Biochemist: An arginine projects from a helix in the middle of this site, on a nucleic acid-binding protein from Actinomycetes. Our binder is a nanobody, numbered sequentially along its chain.

The target sequence is MTRFVIGADVAFRLAAERSAVDAGHQLVAPTLLRSQLLTQLYQAVRRGELTKKEADGRLDYVRSLRIRLLGDRVLQAVAWRIADQLGWPDTYDAEYVALTQLQADAFVTLDTALADAVRDLVTVAPYDALS

The starting nanobody is QVKLQESGGGLVQPGESLTLSCAVSVRISSILIGGWYRQAPGKQREMVASIFKDDGKWYLDSVKGRFTVSRDNTKNTVKLQMNSLKPEDTAIYYCNALKAYDGDAYDYWGQGTQVTVSS

Predicted structure:
């Protein structure tokens, strides 16, 4: 069993493509994922890229992935330290990185700048590792 | 609870090396983040290097490439190898550990060890 932390961008892409995740993998994310995914879908509807009905269907697909969500005080403490060390303006990305250190084998993100910034802290895996 | 004991500080010339060691009173595998901070007189304490439970590492930009943080699970220590030392590295160096307990995370500190690089 391989545990992957996935970013909101990855969840968005999985839902858009209806991509399968290998049954031997476990997906993990901060509870923040829910809010970030919701906002991204809302924005896509406002831009005319999706209907509300299509956005609802994508939310349903992400729920079917059974992502394990975490948001405890230990995660918050590790995320704070990471954001501080990297000089980031907020803790959002640091939650994903901290969760990777605490509970997962690798972090999957489509954001190459983020991947480069955290390569010394966590293992980063490509999107295709999920299949 | 967690006790941290630093050793290895001293007076050195520019360009020389020192190894700081930190003995940890609990299994090092139970530490979420181990690391080193420093404080020069009249300055704020700053993070120097960290090593995470999964061996991820972070370094302050001014020491990157010169300092290496590591841990020894057998000896239950966190170490800082300090190469190419400069006068601006002069400070008290503190070992730090972040450990989870009862749903929270707590920082523990050593007493500090002086590093002086002559100017």
């Amino acid at each position: 069993m391989t545990r992957f932390v996935i970013g909101a961008d990855v969840a968005f892409r999985l839902a858009a493509e209806r991509s399968a995740v290998d049954a031997g993998h476990q997906l993990v994310a901060p509870t923040l994922l829910r809010s970030q995914l919701l906002t991204q879908l809302y924005q896509a509807v406002r831009r005319g890229e999706l209907t509300k009905k299509e956005a609802d269907g994508r939310l349903d697909y992400v729920r079917s992935l059974r992502i394990r969500l975490l948001g405890d005080r230990v995660l918050q403490a590790v995320a704070w330290r990471i954001a501080d060390q990297l000089g980031w303006p907020d803790t959002y990305d640091a939650e994903y990185v901290a969760l990777t250190q605490l509970q997962a084998d690798a972090f999957v993100t489509l954001d190459t700048a983020l991947a480069d910034a955290v390569r010394d802290l966590v293992t980063v895996a490509p999107y295709d590792a999920l299949s | 609870q967690v006790k941290l004991q630093e050793s290895g500080g001293g007076l050195v010339q520019p360009g020389e090396s020192l190894t700081l060691s930190c003995a940890v009173s609990v299994r090092i595998s139970s530490i979420l983040i181990g690391g080193w901070y420093r404080q020069a007189p009249g300055k704020q304490r700053e993070m120097v290097a960290s090593i995470f439970k999964d061996d991820g590492k972070w370094y302050l930009d001014s020491v990157k490439g010169r300092f290496t943080v590591s841990r020894d699970n057998t000896k239950n220590t966190v170490k800082l190898q300090m190469n190419s030392l400069k006068p601006e590295d002069t400070a008290i160096y503190y070992c730090n550990a972040l450990k989870a307990y009862d749903g929270d995370a707590y920082d523990y500190w050593g007493q500090g060890t002086q590093v002086t690089v002559s100017s």

How do they meet?

Structural biologist: That arginine, the target's Arg81, is surrounded by the binder's Ile33, Met47, Asn96 and Asp107. CDR2 lies against the target's Ile82, Gln85, Gln101, Asp120 and Leu121, while CDR3 reaches its Arg73 and Val74. All the structures and binding effects we discuss are computed, not measured.

Biochemist: The first trial is K99R/A100V in CDR3. Lys99 has no stable contact, and Ala100 rests on the target's Val74. What happens?

Structural biologist: Predicted affinity decreases sharply, and no reliable binding pose emerges. The branched valine may crowd Val74, but either mutation could be responsible. The starting sequence remains the working design.

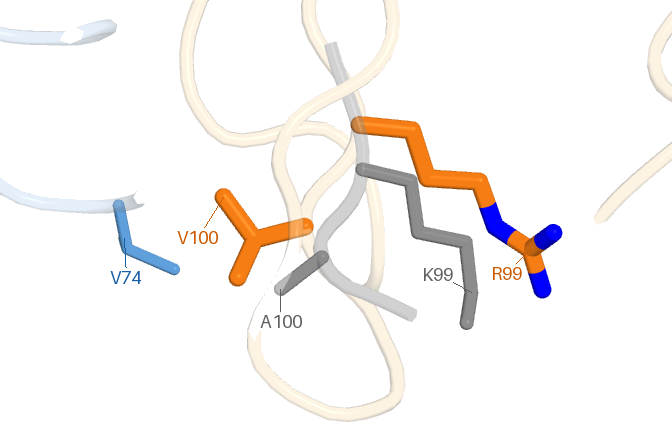
K99R/A100V near the target's Val74, with old side chains gray, new ones orange and target residues blue. Throughout, dashed lines are the polar contacts of just the one model drawn; some don't hold up in repeat predictions, and the text doesn't count them.

Biochemist: What about L98F? This CDR3 leucine only grazes the target's Val78 and Arg81.

Structural biologist: It is predicted to be neutral and is not kept. The ring lies against the target's Ala77, Val78 and Arg81, but the binder's Met47 loses Arg81, so gain and loss may cancel.

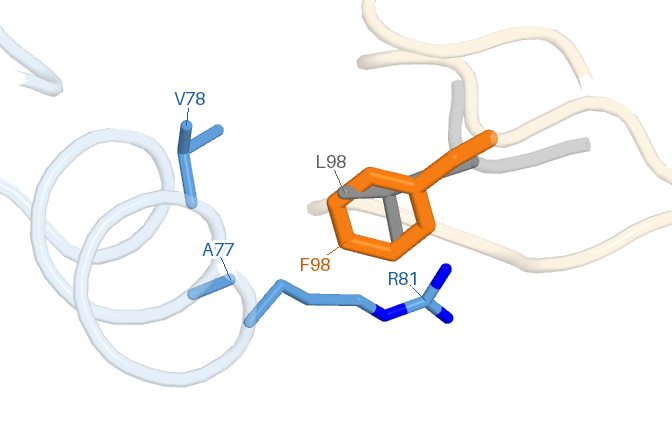
L98F with the target's Ala77, Val78 and Arg81.

Biochemist: In CDR2, Trp58 leans on the target's Gln85 and hydrogen-bonds to its backbone. How does W58F fare?

Structural biologist: It is predicted to bind more weakly, so tryptophan stays. Phenylalanine touches the target's Gln85 and Leu86 but lacks the indole NH for that bond, and the binder's Met47 again loses Arg81. Uncompensated, those losses probably account for the drop.

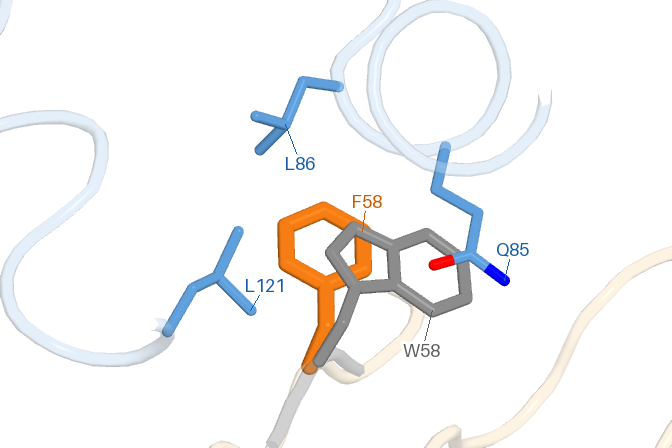
W58F with the target's Gln85, Leu86 and Leu121.

Biochemist: Its neighbor Lys57 forms a backbone-to-backbone hydrogen bond with the target's Asp120. What does K57I do?

Structural biologist: Predicted affinity is essentially unchanged, and we keep lysine. Isoleucine makes the same backbone bond, which suggests the lysine's charge contributes little.

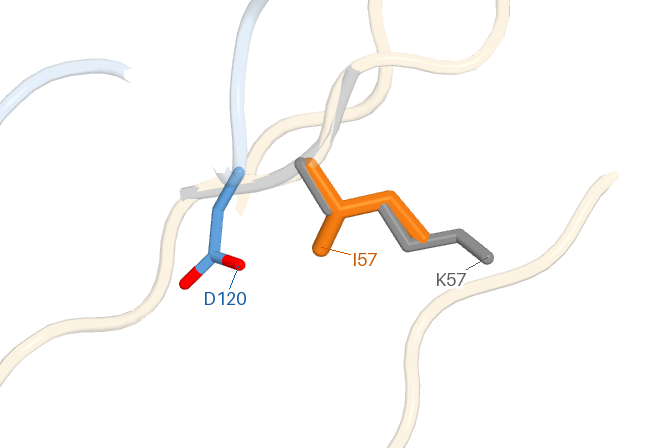
K57I with the target's Asp120.

Biochemist: Now F52W/D104H. Phe52 in CDR2 sits against the target's Ile82, Gln101 and Leu121, and Asp104 in CDR3 forms a salt bridge with its Arg73.

Structural biologist: The pair is computed to be highly unfavorable and is dropped. The complex cannot be placed with confidence. Tryptophan may be too bulky, and histidine gives up the negative charge facing Arg73, but the two effects cannot be separated.

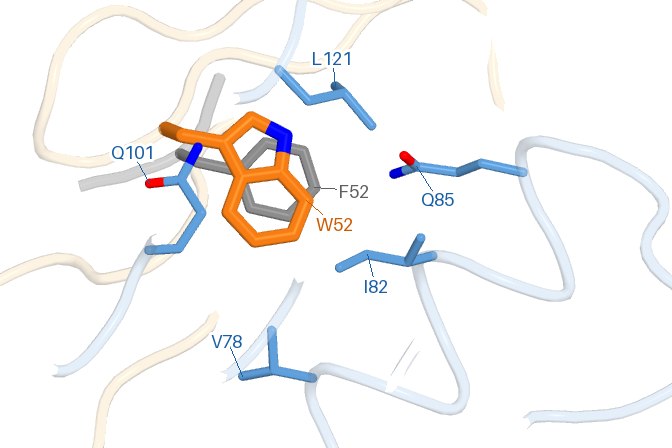
F52W with the target's Val78, Ile82, Gln85, Gln101 and Leu121.

Biochemist: Asn96, at the base of CDR3, hydrogen-bonds to the target's Arg81. And N96P?

Structural biologist: That is a far poorer predicted binder, with no dependable pose, so asparagine stays. Proline removes the side-chain amide and restricts the backbone, which could also distort the loop.

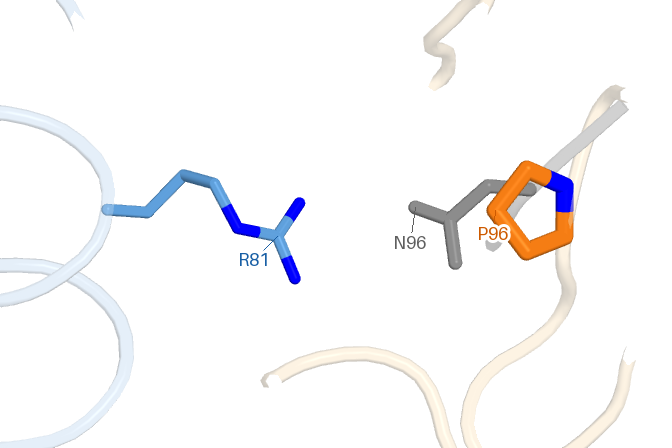
N96P, overlaid on the working design's pose, with the target's Arg81.

Biochemist: Take D54T/K99Y. Asp54 in CDR2 touches the target's Gln101, while Lys99 has no steady partner.

Structural biologist: This variant is predicted to bind more tightly and becomes the working design. Thr54 still touches Gln101, Tyr99 makes no lasting contact, and the binder's Leu32 now meets the target's Val78. That added hydrophobic contact may help, as might removing a negative charge near the target's Asp120. Neither mutation can be credited alone.

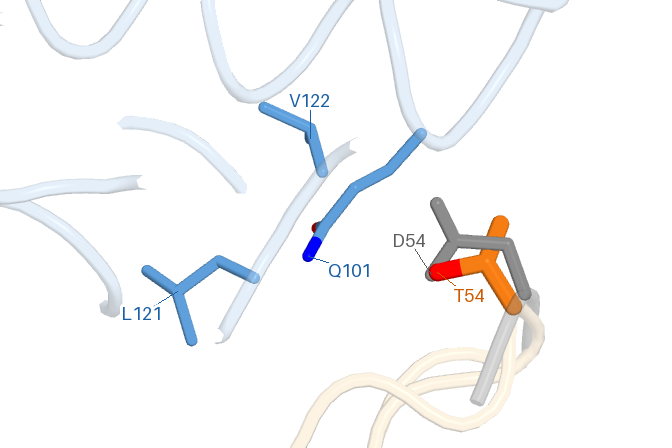
D54T with the target's Gln101, Leu121 and Val122.

Biochemist: In this design, Phe52 contacts the target's Ile82, Gln85, Gln101 and Leu121. What comes of F52Y?

Structural biologist: Predicted affinity increases, and the tyrosine is carried forward. Its ring retains all those contacts, while its hydroxyl adds a hydrogen bond to Gln85. It probably suits a patch where hydrophobic side chains lie beside a polar amide.

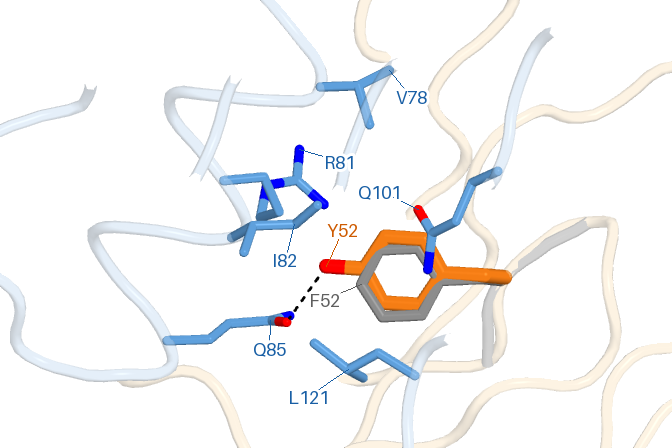
F52Y with the target's Val78, Arg81, Ile82, Gln85, Gln101 and Leu121.

Biochemist: How about A100W, at the alanine resting on the target's Val74?

Structural biologist: It is predicted to be strongly deleterious and is discarded. Tryptophan still touches Val74, but the binder's Asp104 no longer lies against the target's Arg73. That modest change hardly explains so large a drop. Together with the earlier valine variant, it suggests there is little room here.

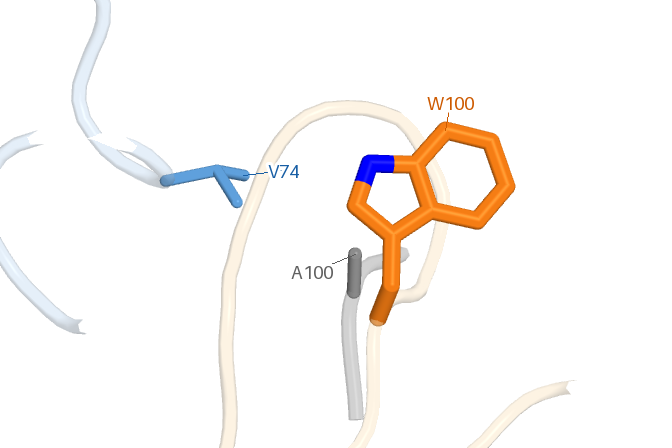
A100W with the target's Val74.

Biochemist: Next is I31L/T54N. Ile31 in CDR1 has no consistent contact, and Thr54 touches the target's Gln101.

Structural biologist: The result is a better predicted binder, and both mutations join the working design. Asn54 keeps Gln101 and hydrogen-bonds to the backbone of the target's Leu121, while the binder's Tyr52 gains the target's Val78. The new bond is a plausible reason, though Leu31, still without a steady contact, could act indirectly.

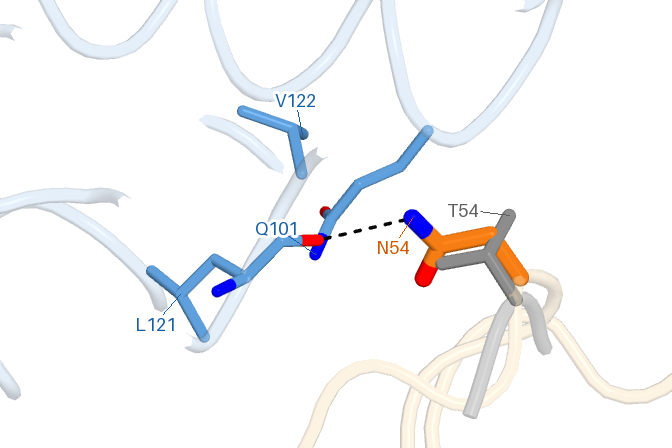
T54N with the target's Gln101, Leu121 and Val122.

Biochemist: Tyr52 now lies against the target's Val78, Ile82, Gln101 and Leu121, and hydrogen-bonds to its Gln85. What of Y52Q?

Structural biologist: It is predicted to bind much more weakly, so tyrosine stays. Glutamine preserves the Gln85 bond and still reaches Gln101 and Leu121, but loses Val78 and Ile82. The hydrogen bond apparently cannot stand in for a ring covering those hydrophobic residues.

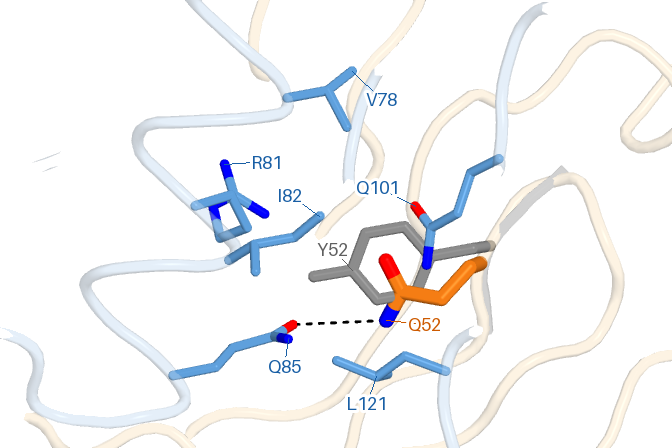
Y52Q with the target's Val78, Arg81, Ile82, Gln85, Gln101 and Leu121.

Biochemist: Consider D55G/W58L in CDR2. Asp55 has no stable contact, and Trp58 rests on the target's Gln85 and bonds to its backbone.

Structural biologist: Predicted affinity stays about level, and neither is kept. Gly55 just brushes the target's Gln101, and Leu58 trades Gln85 for the target's Leu86 and Leu121. The binder's Tyr37 gains a hydrogen bond to Gln85, its Asn54 gains one to Gln101, and its Leu98 reaches Ala77. Meanwhile its Met47, Tyr52 and Ala100 lose the target's Arg81, Val78 and Val74, respectively. Tyr37 may supply compensation that the phenylalanine variant lacks.

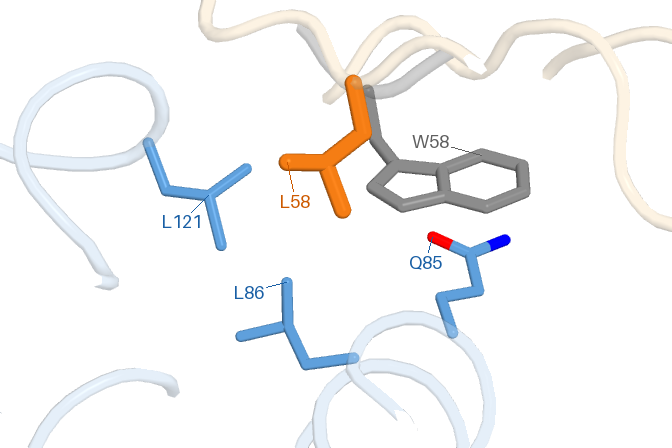
W58L with the target's Gln85, Leu86 and Leu121.

Biochemist: What does K57P do, at the lysine whose backbone bonds to the target's Asp120?

Structural biologist: Predicted affinity decreases steeply, no credible pose is found, and the mutation is dropped. Proline has no backbone NH and constrains the chain. Since isoleucine is tolerated, the backbone is probably what matters here.

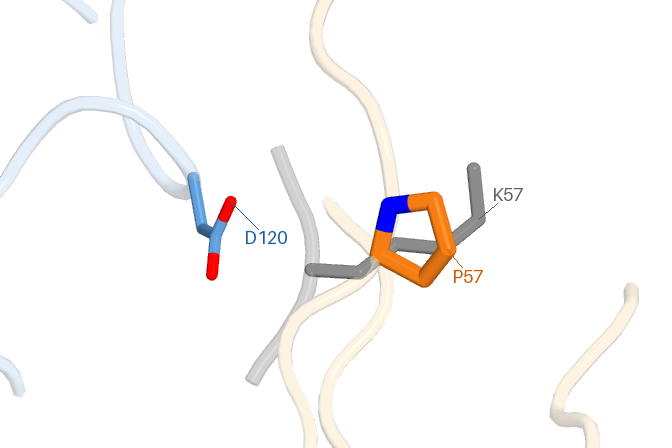
K57P with the target's Asp120.

Biochemist: Then L32Q/N54I. Leu32 in CDR1 covers the target's Val74 and Val78, while Asn54 touches its Gln101 and bonds to its Leu121 backbone.

Structural biologist: That combination is computed to be very unfavorable, so the working design stands. Gln32 leaves both valines for the target's Leu102. Ile54 touches the target's Gln101 and Val122 without the hydrogen bond, and the binder's Tyr52 loses Val78. Each mutation plausibly mismatches its surroundings, one too polar and the other unable to make that bond, but their shares are unknown.

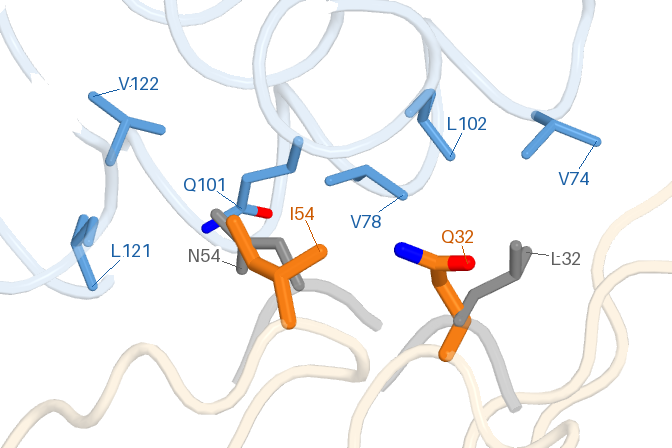
L32Q/N54I with the target's Val74, Val78, Gln101, Leu102, Leu121 and Val122.

Biochemist: And G34A/W58L? Gly34 in CDR1 has no regular contact, and Trp58 holds the target's Gln85.

Structural biologist: The pair is predicted to be neutral and is not adopted. Ala34 finds no steady partner, and Leu58 again moves to the target's Leu86 and Leu121. The binder's Tyr37 bonds to Gln85 and its Leu98 meets Ala77 and Val78, while its Met47, Tyr52 and Ala100 lose the same contacts as before. The recurrence suggests that Leu58 drives this roughly even exchange.

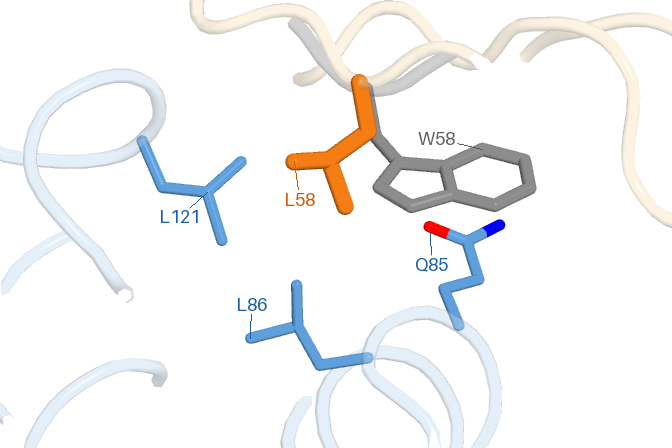
W58L, from the G34A/W58L variant, with the target's Gln85, Leu86 and Leu121.

Biochemist: What about N54S/D107N? Asn54 touches the target's Gln101 and bonds to its Leu121 backbone, and Asp107 in CDR3 forms a salt bridge with its Arg81.

Structural biologist: It is a poorer predicted binder and is set aside. Ser54 keeps Gln101 but loses the backbone bond, perhaps being too short. Asn107 still hydrogen-bonds to Arg81, but without the charge pairing. Either loss could contribute.

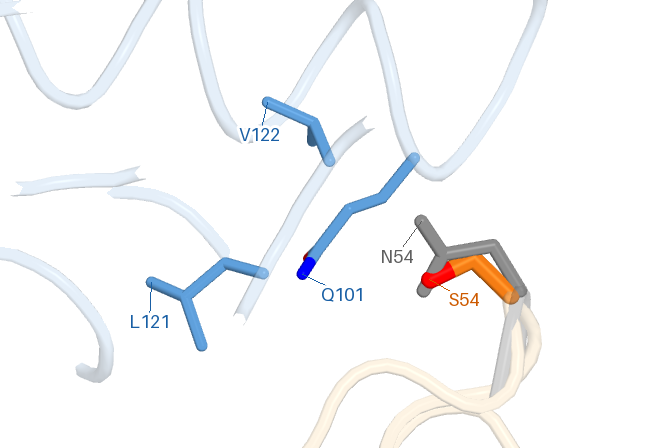
N54S with the target's Gln101, Leu121 and Val122.

Biochemist: Which design is best overall?

Structural biologist: The one carrying I31L/F52Y/D54N/K99Y. It is predicted to bind much more tightly than the start, with a confidently modelled interface that also pairs the framework's Lys64 with the target's Asp120.

Its sequence is QVKLQESGGGLVQPGESLTLSCAVSVRISSLLIGGWYRQAPGKQREMVASIYKNDGKWYLDSVKGRFTVSRDNTKNTVKLQMNSLKPEDTAIYYCNALYAYDGDAYDYWGQGTQVTVSS

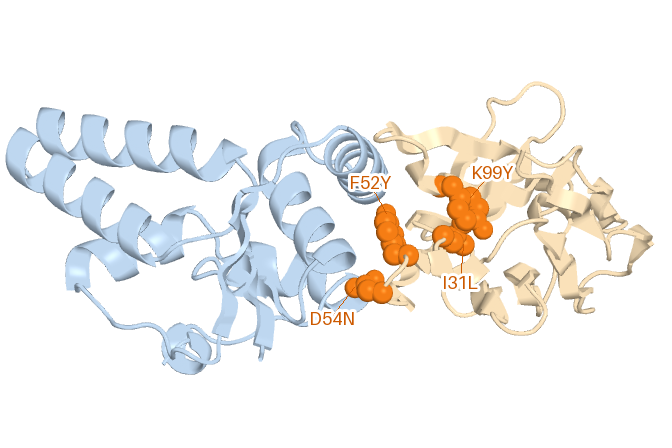
The final complex, with the target pale blue, the binder pale orange and side chains that differ from the start as orange spheres.

Biochemist: So what does this target want from a binder?

Structural biologist: The predictions most clearly favor tyrosine at binder position 52, with a ring to cover the target's Val78, Ile82 and Leu121 and a hydroxyl for its Gln85. Position 57 seems to need a backbone able to bond to the target's Asp120. Position 58 suits tryptophan, although leucine is tolerated in variants where the binder's Tyr37 engages Gln85.

On less direct evidence, they favor asparagine at binder position 54 for the target's Leu121 backbone, and a hydrophobic residue at 32 and a small one at 100 against the target's valines. The target's Arg81 appears to want the binder's Asn96 and Asp107, and its Arg73 the binder's Asp104.

They argue against proline at binder positions 57 and 96, glutamine at 52, phenylalanine at 58 and bulk at 100. More tentatively, since those mutations come in pairs, they discourage tryptophan at 52 and removing the negative charges that face the target's arginines.